The target was a lipocalin family protein from Alistipes sp., or possibly one domain of it, with this sequence: MKKLFLILTIASLSFASCSKDEDKDPGNFDYDKELLYGTWRIVECMGITWPYQTTTATFRPDGTYHGQGYFGTGSGTYKLSGSRITCYVDGEKFMWYDVISLSGTTCNLVAYDDSGNIKITCIKQ

The starting design was a 67-residue minibinder: MEQERKFFISVIKKVIKRAKKKFPKEDVEKMKEIYELAKNTKSDEEFIYYVKAFAEVLEKAELAAAQ

Predicted starting complex, target first:
Amino acid sequence: MKKLFLILTIASLSFASCSKDEDKDPGNFDYDKELLYGTWRIVECMGITWPYQTTTATFRPDGTYHGQGYFGTGSGTYKLSGSRITCYVDGEKFMWYDVISLSGTTCNLVAYDDSGNIKITCIKQ
Amino acid sequence: MEQERKFFISVIKKVIKRAKKKFPKEDVEKMKEIYELAKNTKSDEEFIYYVKAFAEVLEKAELAAAQ
Repeated sequence: MKKLFLILTIASLSFASCSKDEDKDPGNFDYDKELLYGTWRIVECMGITWPYQTTTATFRPDGTYHGQGYFGTGSGTYKLSGSRITCYVDGEKFMWYDVISLSGTTCNLVAYDDSGNIKITCIKQ
Repeated sequence: MEQERKFFISVIKKVIKRAKKKFPKEDVEKMKEIYELAKNTKSDEEFIYYVKAFAEVLEKAELAAAQ
């Protein structure tokens, strides 16, 4: 039986990357993975300017991610398949994204959970 | 705006669950108040207002926690 837990595995200085997770290649992606790696901030949501500085997500080459603000306060892992990014917390699917475009430092995507979806524009920091 | 509404309600609930372990009780209680208002409104304009109000509380809490 799967359980959904709220886990803040990185409050400020936690290291998930000290585990055996070096083998966690995030997978195959339709876009250049080097463009994805790094920190992204939401700048537009539902066609509305999103001025909040702390709504961010960080994707790392080792398959880990850290979300802040509406991306969730915590860390987990992610997988890539085609144009889709799927994020996991405590081994359970948390949110996923379909990338519409990823070019330079701009990403347009649709964010999903099991209830609904929303269009987002992000800028790489 | 049915999909966006469902998405934000679900996400806000998840954020509050995690916020209980990270932020002062006063901030978490304000988050819960806004969640209930957002859940109960039939107006898209009011809903967007509550989404932004929640974002403001969360932004302040995140910035304060980073100090």

Two binder helices covered a site made of strands and loops. Helix 1 lay against target Met46, Phe94, Met95 and the stretch from Ala111 to Ile118. Helix 3 followed the target loop containing Trp50, Tyr52 and Thr54, and both helices met target Tyr70 and Thr73. All structures and binding outcomes here were estimated by computation, and none was measured.

The first mutant combined p.Ile12Met and p.Arg18Gln, and the predicted call was better binding. In helix 1, Arg18 had only grazed target Thr73, whereas Gln18 settled against target Gly72, Thr73 and Phe94 and hydrogen-bonded to the Thr73 backbone. Nearby, binder Lys21 gained a salt bridge to target Asp90, and binder Lys22 and Phe23 gained contacts with Thr73. Met12 touched target Tyr70 less than isoleucine had, so the compact, neutral amide was the likelier source of the gain, though it was not tested alone. This mutant became the running best.

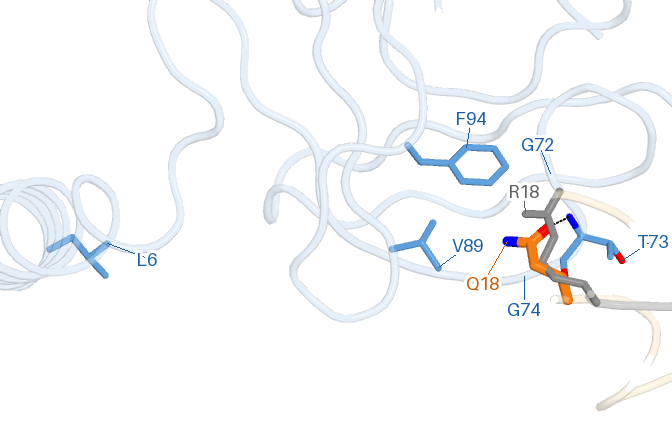
The p.Arg18Gln substitution near target Gly72, Thr73 and Phe94, with the old side chain gray, the new one orange and target residues blue. Each close-up shows one of several predicted models, with close polar atoms joined by dashes; the description keeps to bonds found in a majority of the models.

Once p.Phe7His and p.Phe8Tyr were in the sequence, predicted affinity was about unchanged. His7 gave up phenylalanine's contacts with target Met95 and Ala111 but hydrogen-bonded to target Tyr70, Asp113 and the Gly116 backbone. Tyr8 exchanged target Cys45 and Ile118 for Trp50. New polar bonds may have offset lost nonpolar contact, and the running best stood.

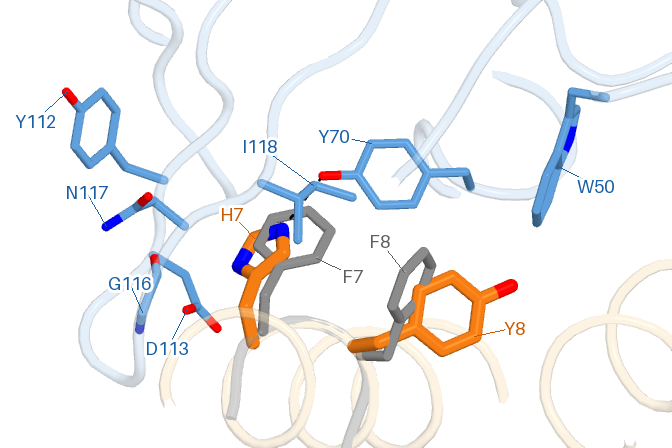
The p.Phe7His and p.Phe8Tyr substitutions with target Trp50, Tyr70, Asp113 and Ile118.

The pair p.Val15Pro and p.Glu56Asp amounted to a predicted downgrade to binding. Asp56 gained a hydrogen bond to target Tyr52, and position 15 stayed at the margin of the interface. Proline, however, lacks the backbone NH that a helix needs. It may have distorted helix 1, since binder Lys14 lost its salt bridge to target Asp113 and binder Gln18 left target Gly72 and Phe94.

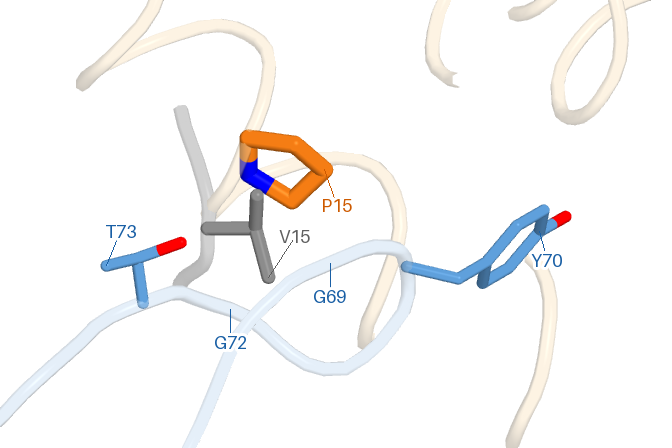
The p.Val15Pro substitution beside target Gly69, Tyr70, Gly72 and Thr73.

The mutant with p.Phe8Tyr and p.Ser10Glu was expected to be far less able to bind the target. Tyr8 kept the neighbors that phenylalanine had. Ser10 had hydrogen-bonded to target Asp113, whereas Glu10 bonded to target Ser115 and brought a negative charge close to target Asp114. The salt bridge from binder Lys14 also disappeared. Because Tyr8 had been tolerated alongside His7, repulsion at this acidic patch was the more plausible cause.

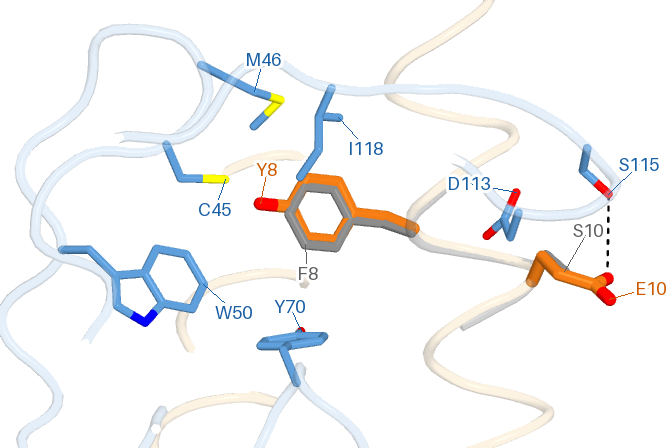
The p.Phe8Tyr and p.Ser10Glu substitutions with target Met46, Tyr70, Asp113 and Ser115.

When p.Ala55Asn and p.Glu59Thr were modeled, the complex was greatly destabilized. In helix 3, Asn55 kept alanine's place among target Trp50, Tyr52 and Tyr70 and added a hydrogen bond to target Thr55. Thr59 still bonded to target Thr54 but lost glutamate's contact with Tyr52 and its bonds to the Gln53 and Thr54 backbone. Short reach at 59, crowding at 55, or both could have been responsible.

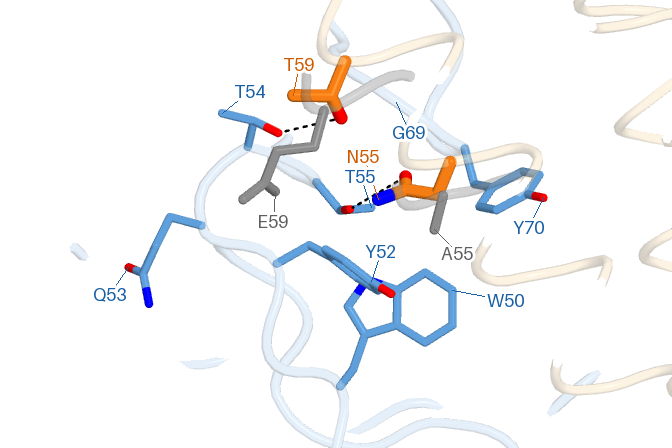
The p.Ala55Asn and p.Glu59Thr substitutions with target Trp50, Tyr52, Thr54 and Thr55.

The substitutions p.Glu62Ala and p.Leu63Phe gave a much worse predicted binder. Glu62 had rested against target Thr54 and Gln68 and hydrogen-bonded to target Thr73 and the Gly69 backbone. Alanine made no lasting contact. Phe63 merely touched Thr54, as leucine had, so the extra bulk apparently did not replace the lost polar anchor.

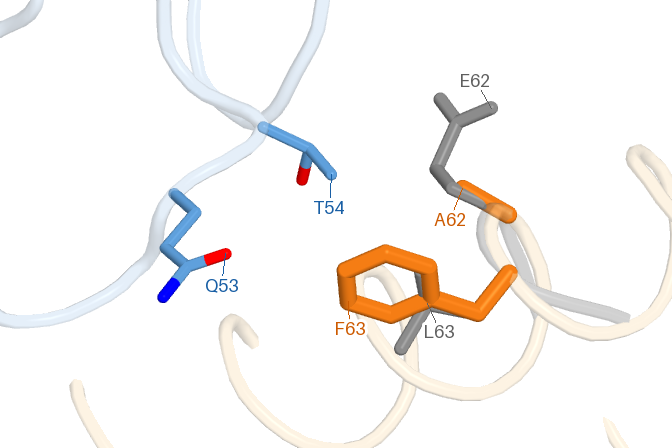
The p.Glu62Ala and p.Leu63Phe substitutions near target Gln53 and Thr54, with the old binder laid onto the new pose.

For p.Phe7Arg with p.Val51Lys, the predicted call was far worse binding. Phe7 had nestled among target Met95, Ala111, Tyr112 and Ile118, and Val51 against target Trp50 and Tyr70. The mutant could not be placed reliably, so its contacts were unknown. Burying long, charged side chains in these largely nonpolar places would probably have been costly.

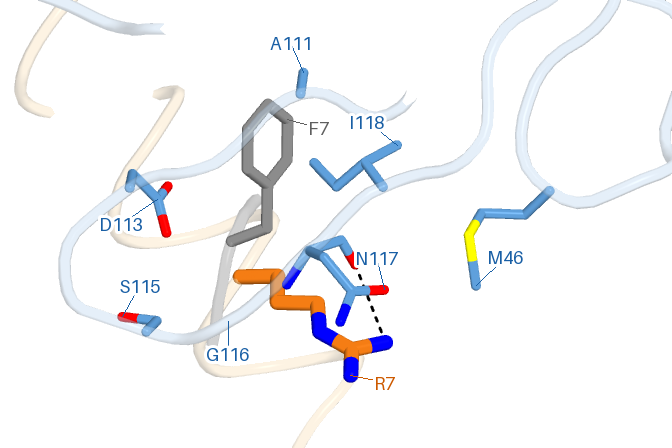
The p.Phe7Arg substitution with target Met46, Ala111, Asp113 and Ile118.

With p.Glu59Arg and p.Leu63Phe in the sequence, predicted affinity was much lower, and the binding position was again uncertain. Arginine could not accept hydrogen bonds as Glu59 had done along target Gln53 and Thr54. A cost from Phe63, which replaced leucine beside Thr54, could not be excluded.

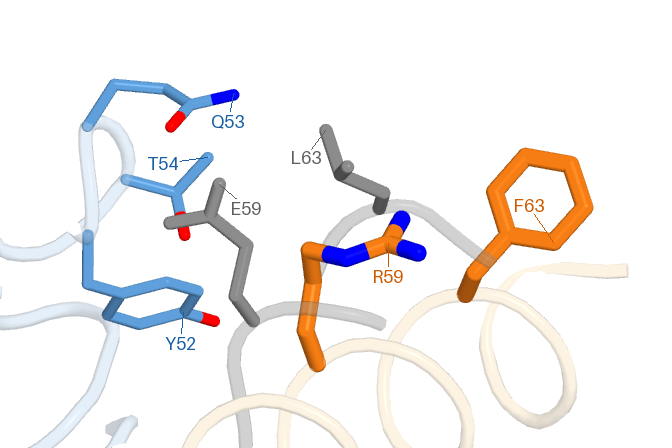
The p.Glu59Arg and p.Leu63Phe substitutions beside target Tyr52, Gln53 and Thr54.

Together, p.Lys14Ile and p.Ala55Val were a large downgrade to predicted binding. Ile14 still touched target Phe94 but could form neither lysine's hydrogen bond to that residue's backbone nor its salt bridge to target Asp113. Val55 met the same target aromatic rings as alanine, though its branched side chain may have fitted less easily. Binder Lys21 also lost its salt bridge to target Asp90.

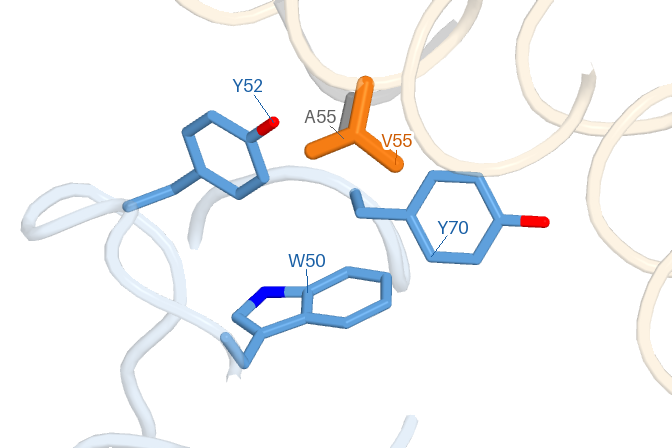
The p.Ala55Val substitution among target Trp50, Tyr52 and Tyr70.

The mutant carrying p.Gln18Asn and p.Phe23Leu was predicted to be much less able to bind. Asn18, shorter by one methylene, only brushed target Thr73 and lost the backbone hydrogen bond and the contacts with target Gly72 and Phe94. Leu23, in the loop after helix 1, no longer reached Thr73, and the polar bonds from binder Lys21 and Lys22 went too. This patch seemed to need reach as well as suitable chemistry.

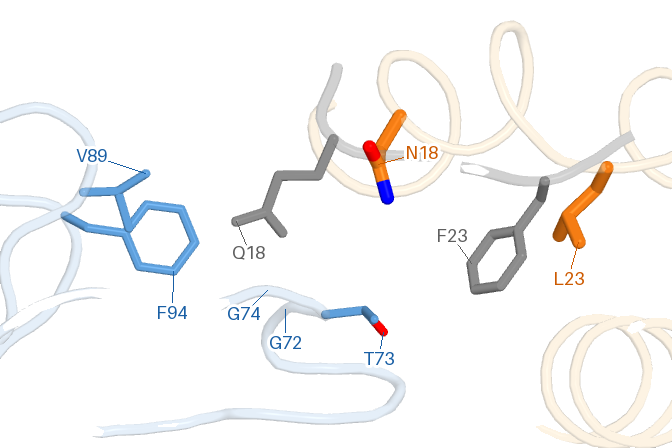
The p.Gln18Asn and p.Phe23Leu substitutions near target Gly72, Thr73 and Phe94.

Modeling p.Phe8Gln with p.Glu59Asp strongly destabilized the complex. Gln8 hydrogen-bonded to target Tyr70 but abandoned phenylalanine's contacts with target Cys45 and Ile118. Asp59 preserved the hydrogen bonds to target Gln53 and Thr54, although it lay less closely against them. Removing the ring at 8, shortening the acid at 59, or both may have loosened the fit.

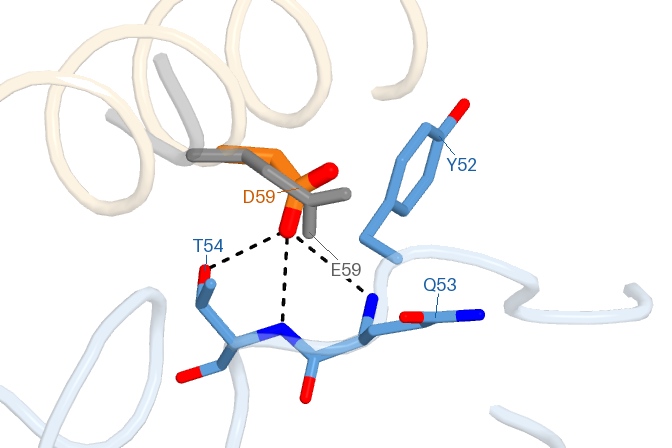
The p.Glu59Asp substitution beside target Tyr52, Gln53 and Thr54.

The pair p.Phe54Tyr and p.Glu59Gln brought no appreciable change in predicted binding. Binder Tyr54 leaned on target Tyr70 as phenylalanine had. Gln59 lost the hydrogen bonds to target Thr54 but still touched it and Tyr52, and kept the bond to the Gln53 backbone. This suggested that length and a hydrogen-bond acceptor mattered more at 59 than negative charge. The running best was retained.

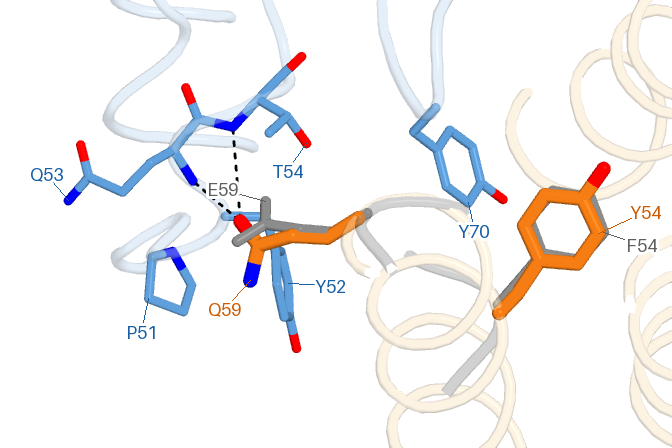
The p.Phe54Tyr and p.Glu59Gln substitutions with target Tyr52, Gln53, Thr54 and Tyr70.

For p.Tyr35Arg with p.Lys52Phe, the predicted call was better binding. Binder Lys52 had offered only a backbone hydrogen bond to target Tyr52. Phe52 kept it and laid its ring against target Ile48, Trp50, Pro51 and Tyr52. Position 35, in helix 2, had no lasting target contact before or after. Covering the hydrophobic loop was therefore the likelier benefit, although an indirect effect of Arg35 remained possible. Both substitutions entered the running best.

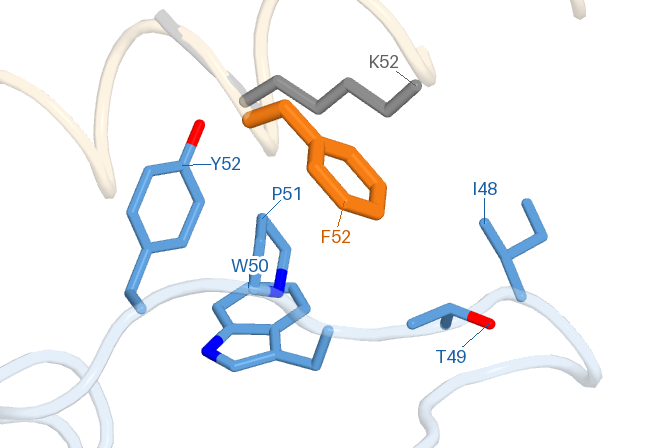
The p.Lys52Phe substitution against target Ile48, Trp50, Pro51 and Tyr52.

Once p.Lys14Met and p.Ala55Lys were introduced, expected affinity was far lower. No dependable model of the complex emerged. Methionine lacked the charge that had paired Lys14 with target Asp113, and lysine was probably too large and polar for alanine's place among target Trp50, Tyr52 and Tyr70.

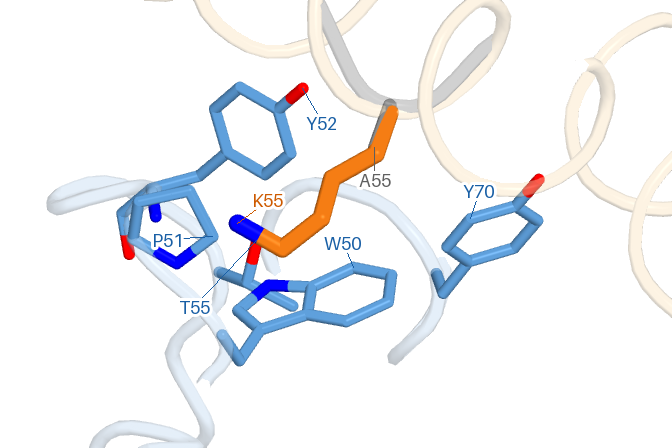
The p.Ala55Lys substitution near target Trp50, Tyr52 and Tyr70, with the mutant laid onto the earlier design's pose.

Combining p.Glu56Met with p.Glu59Lys was a steep downgrade to predicted binding. Met56 lost glutamate's contact with target Tyr52. Lys59 touched only Tyr52, with no hydrogen bonds to target Gln53 or Thr54. Like arginine, it offered donors where the loop appeared to favor an acceptor.

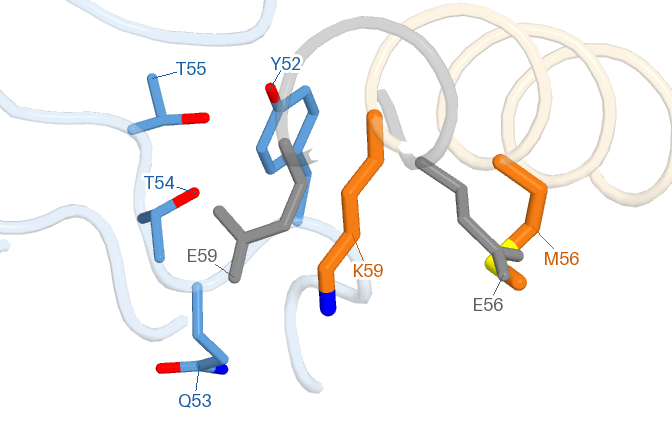
The p.Glu56Met and p.Glu59Lys substitutions beside target Tyr52, Gln53 and Thr54.

The mutant with p.Lys22Asp and p.Leu63Asp was predicted to be far less able to bind. Asp22 lost lysine's contact and hydrogen bond with target Thr73, and Asp63 scarcely reached target Thr54, where leucine had rested. Binder Glu59 and Glu62 also lost some of their hold on Thr54. The short acids probably failed to span the gap.

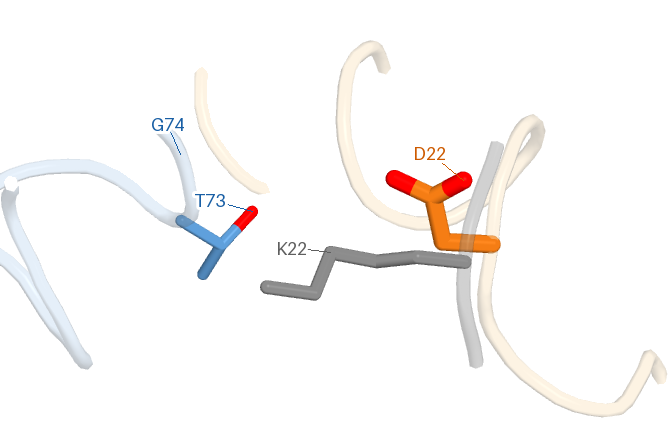
The p.Lys22Asp substitution near target Thr73 and Gly74.

The best design overall carried p.Ile12Met, p.Arg18Gln, p.Tyr35Arg and p.Lys52Phe. It had a confidently modeled interface and was predicted to bind far better than the start. Its sequence was: MEQERKFFISVMKKVIKQAKKKFPKEDVEKMKEIRELAKNTKSDEEFIYYVFAFAEVLEKAELAAAQ

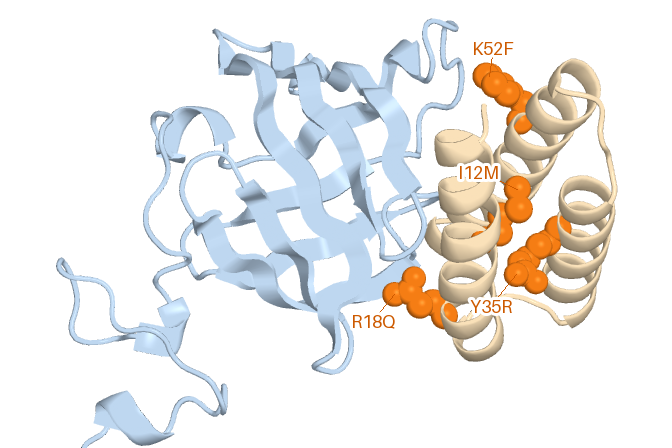
The final complex, with the target pale blue, the binder pale orange and side chains that differ from the start as orange spheres.

Because substitutions came in pairs, the preferences at single positions remained inferences. For the nonpolar parts of this target, the predictions favored rings at binder positions 7 and 8, phenylalanine at 52 against the Trp50 loop, valine at 51 and a small alanine at 55. For the polar parts, they favored Ser10 and Lys14 facing target Asp113, and Gln18, Lys22 and Phe23 around target Thr73. Along helix 3 they favored glutamate or glutamine at 59, glutamate at 62 and leucine at 63, all beside target Thr54. They argued against proline within helix 1, an acid near target Asp114, positive charge at 7, 51, 55 or 59, and shortening the side chains that reached target Thr54 and Thr73.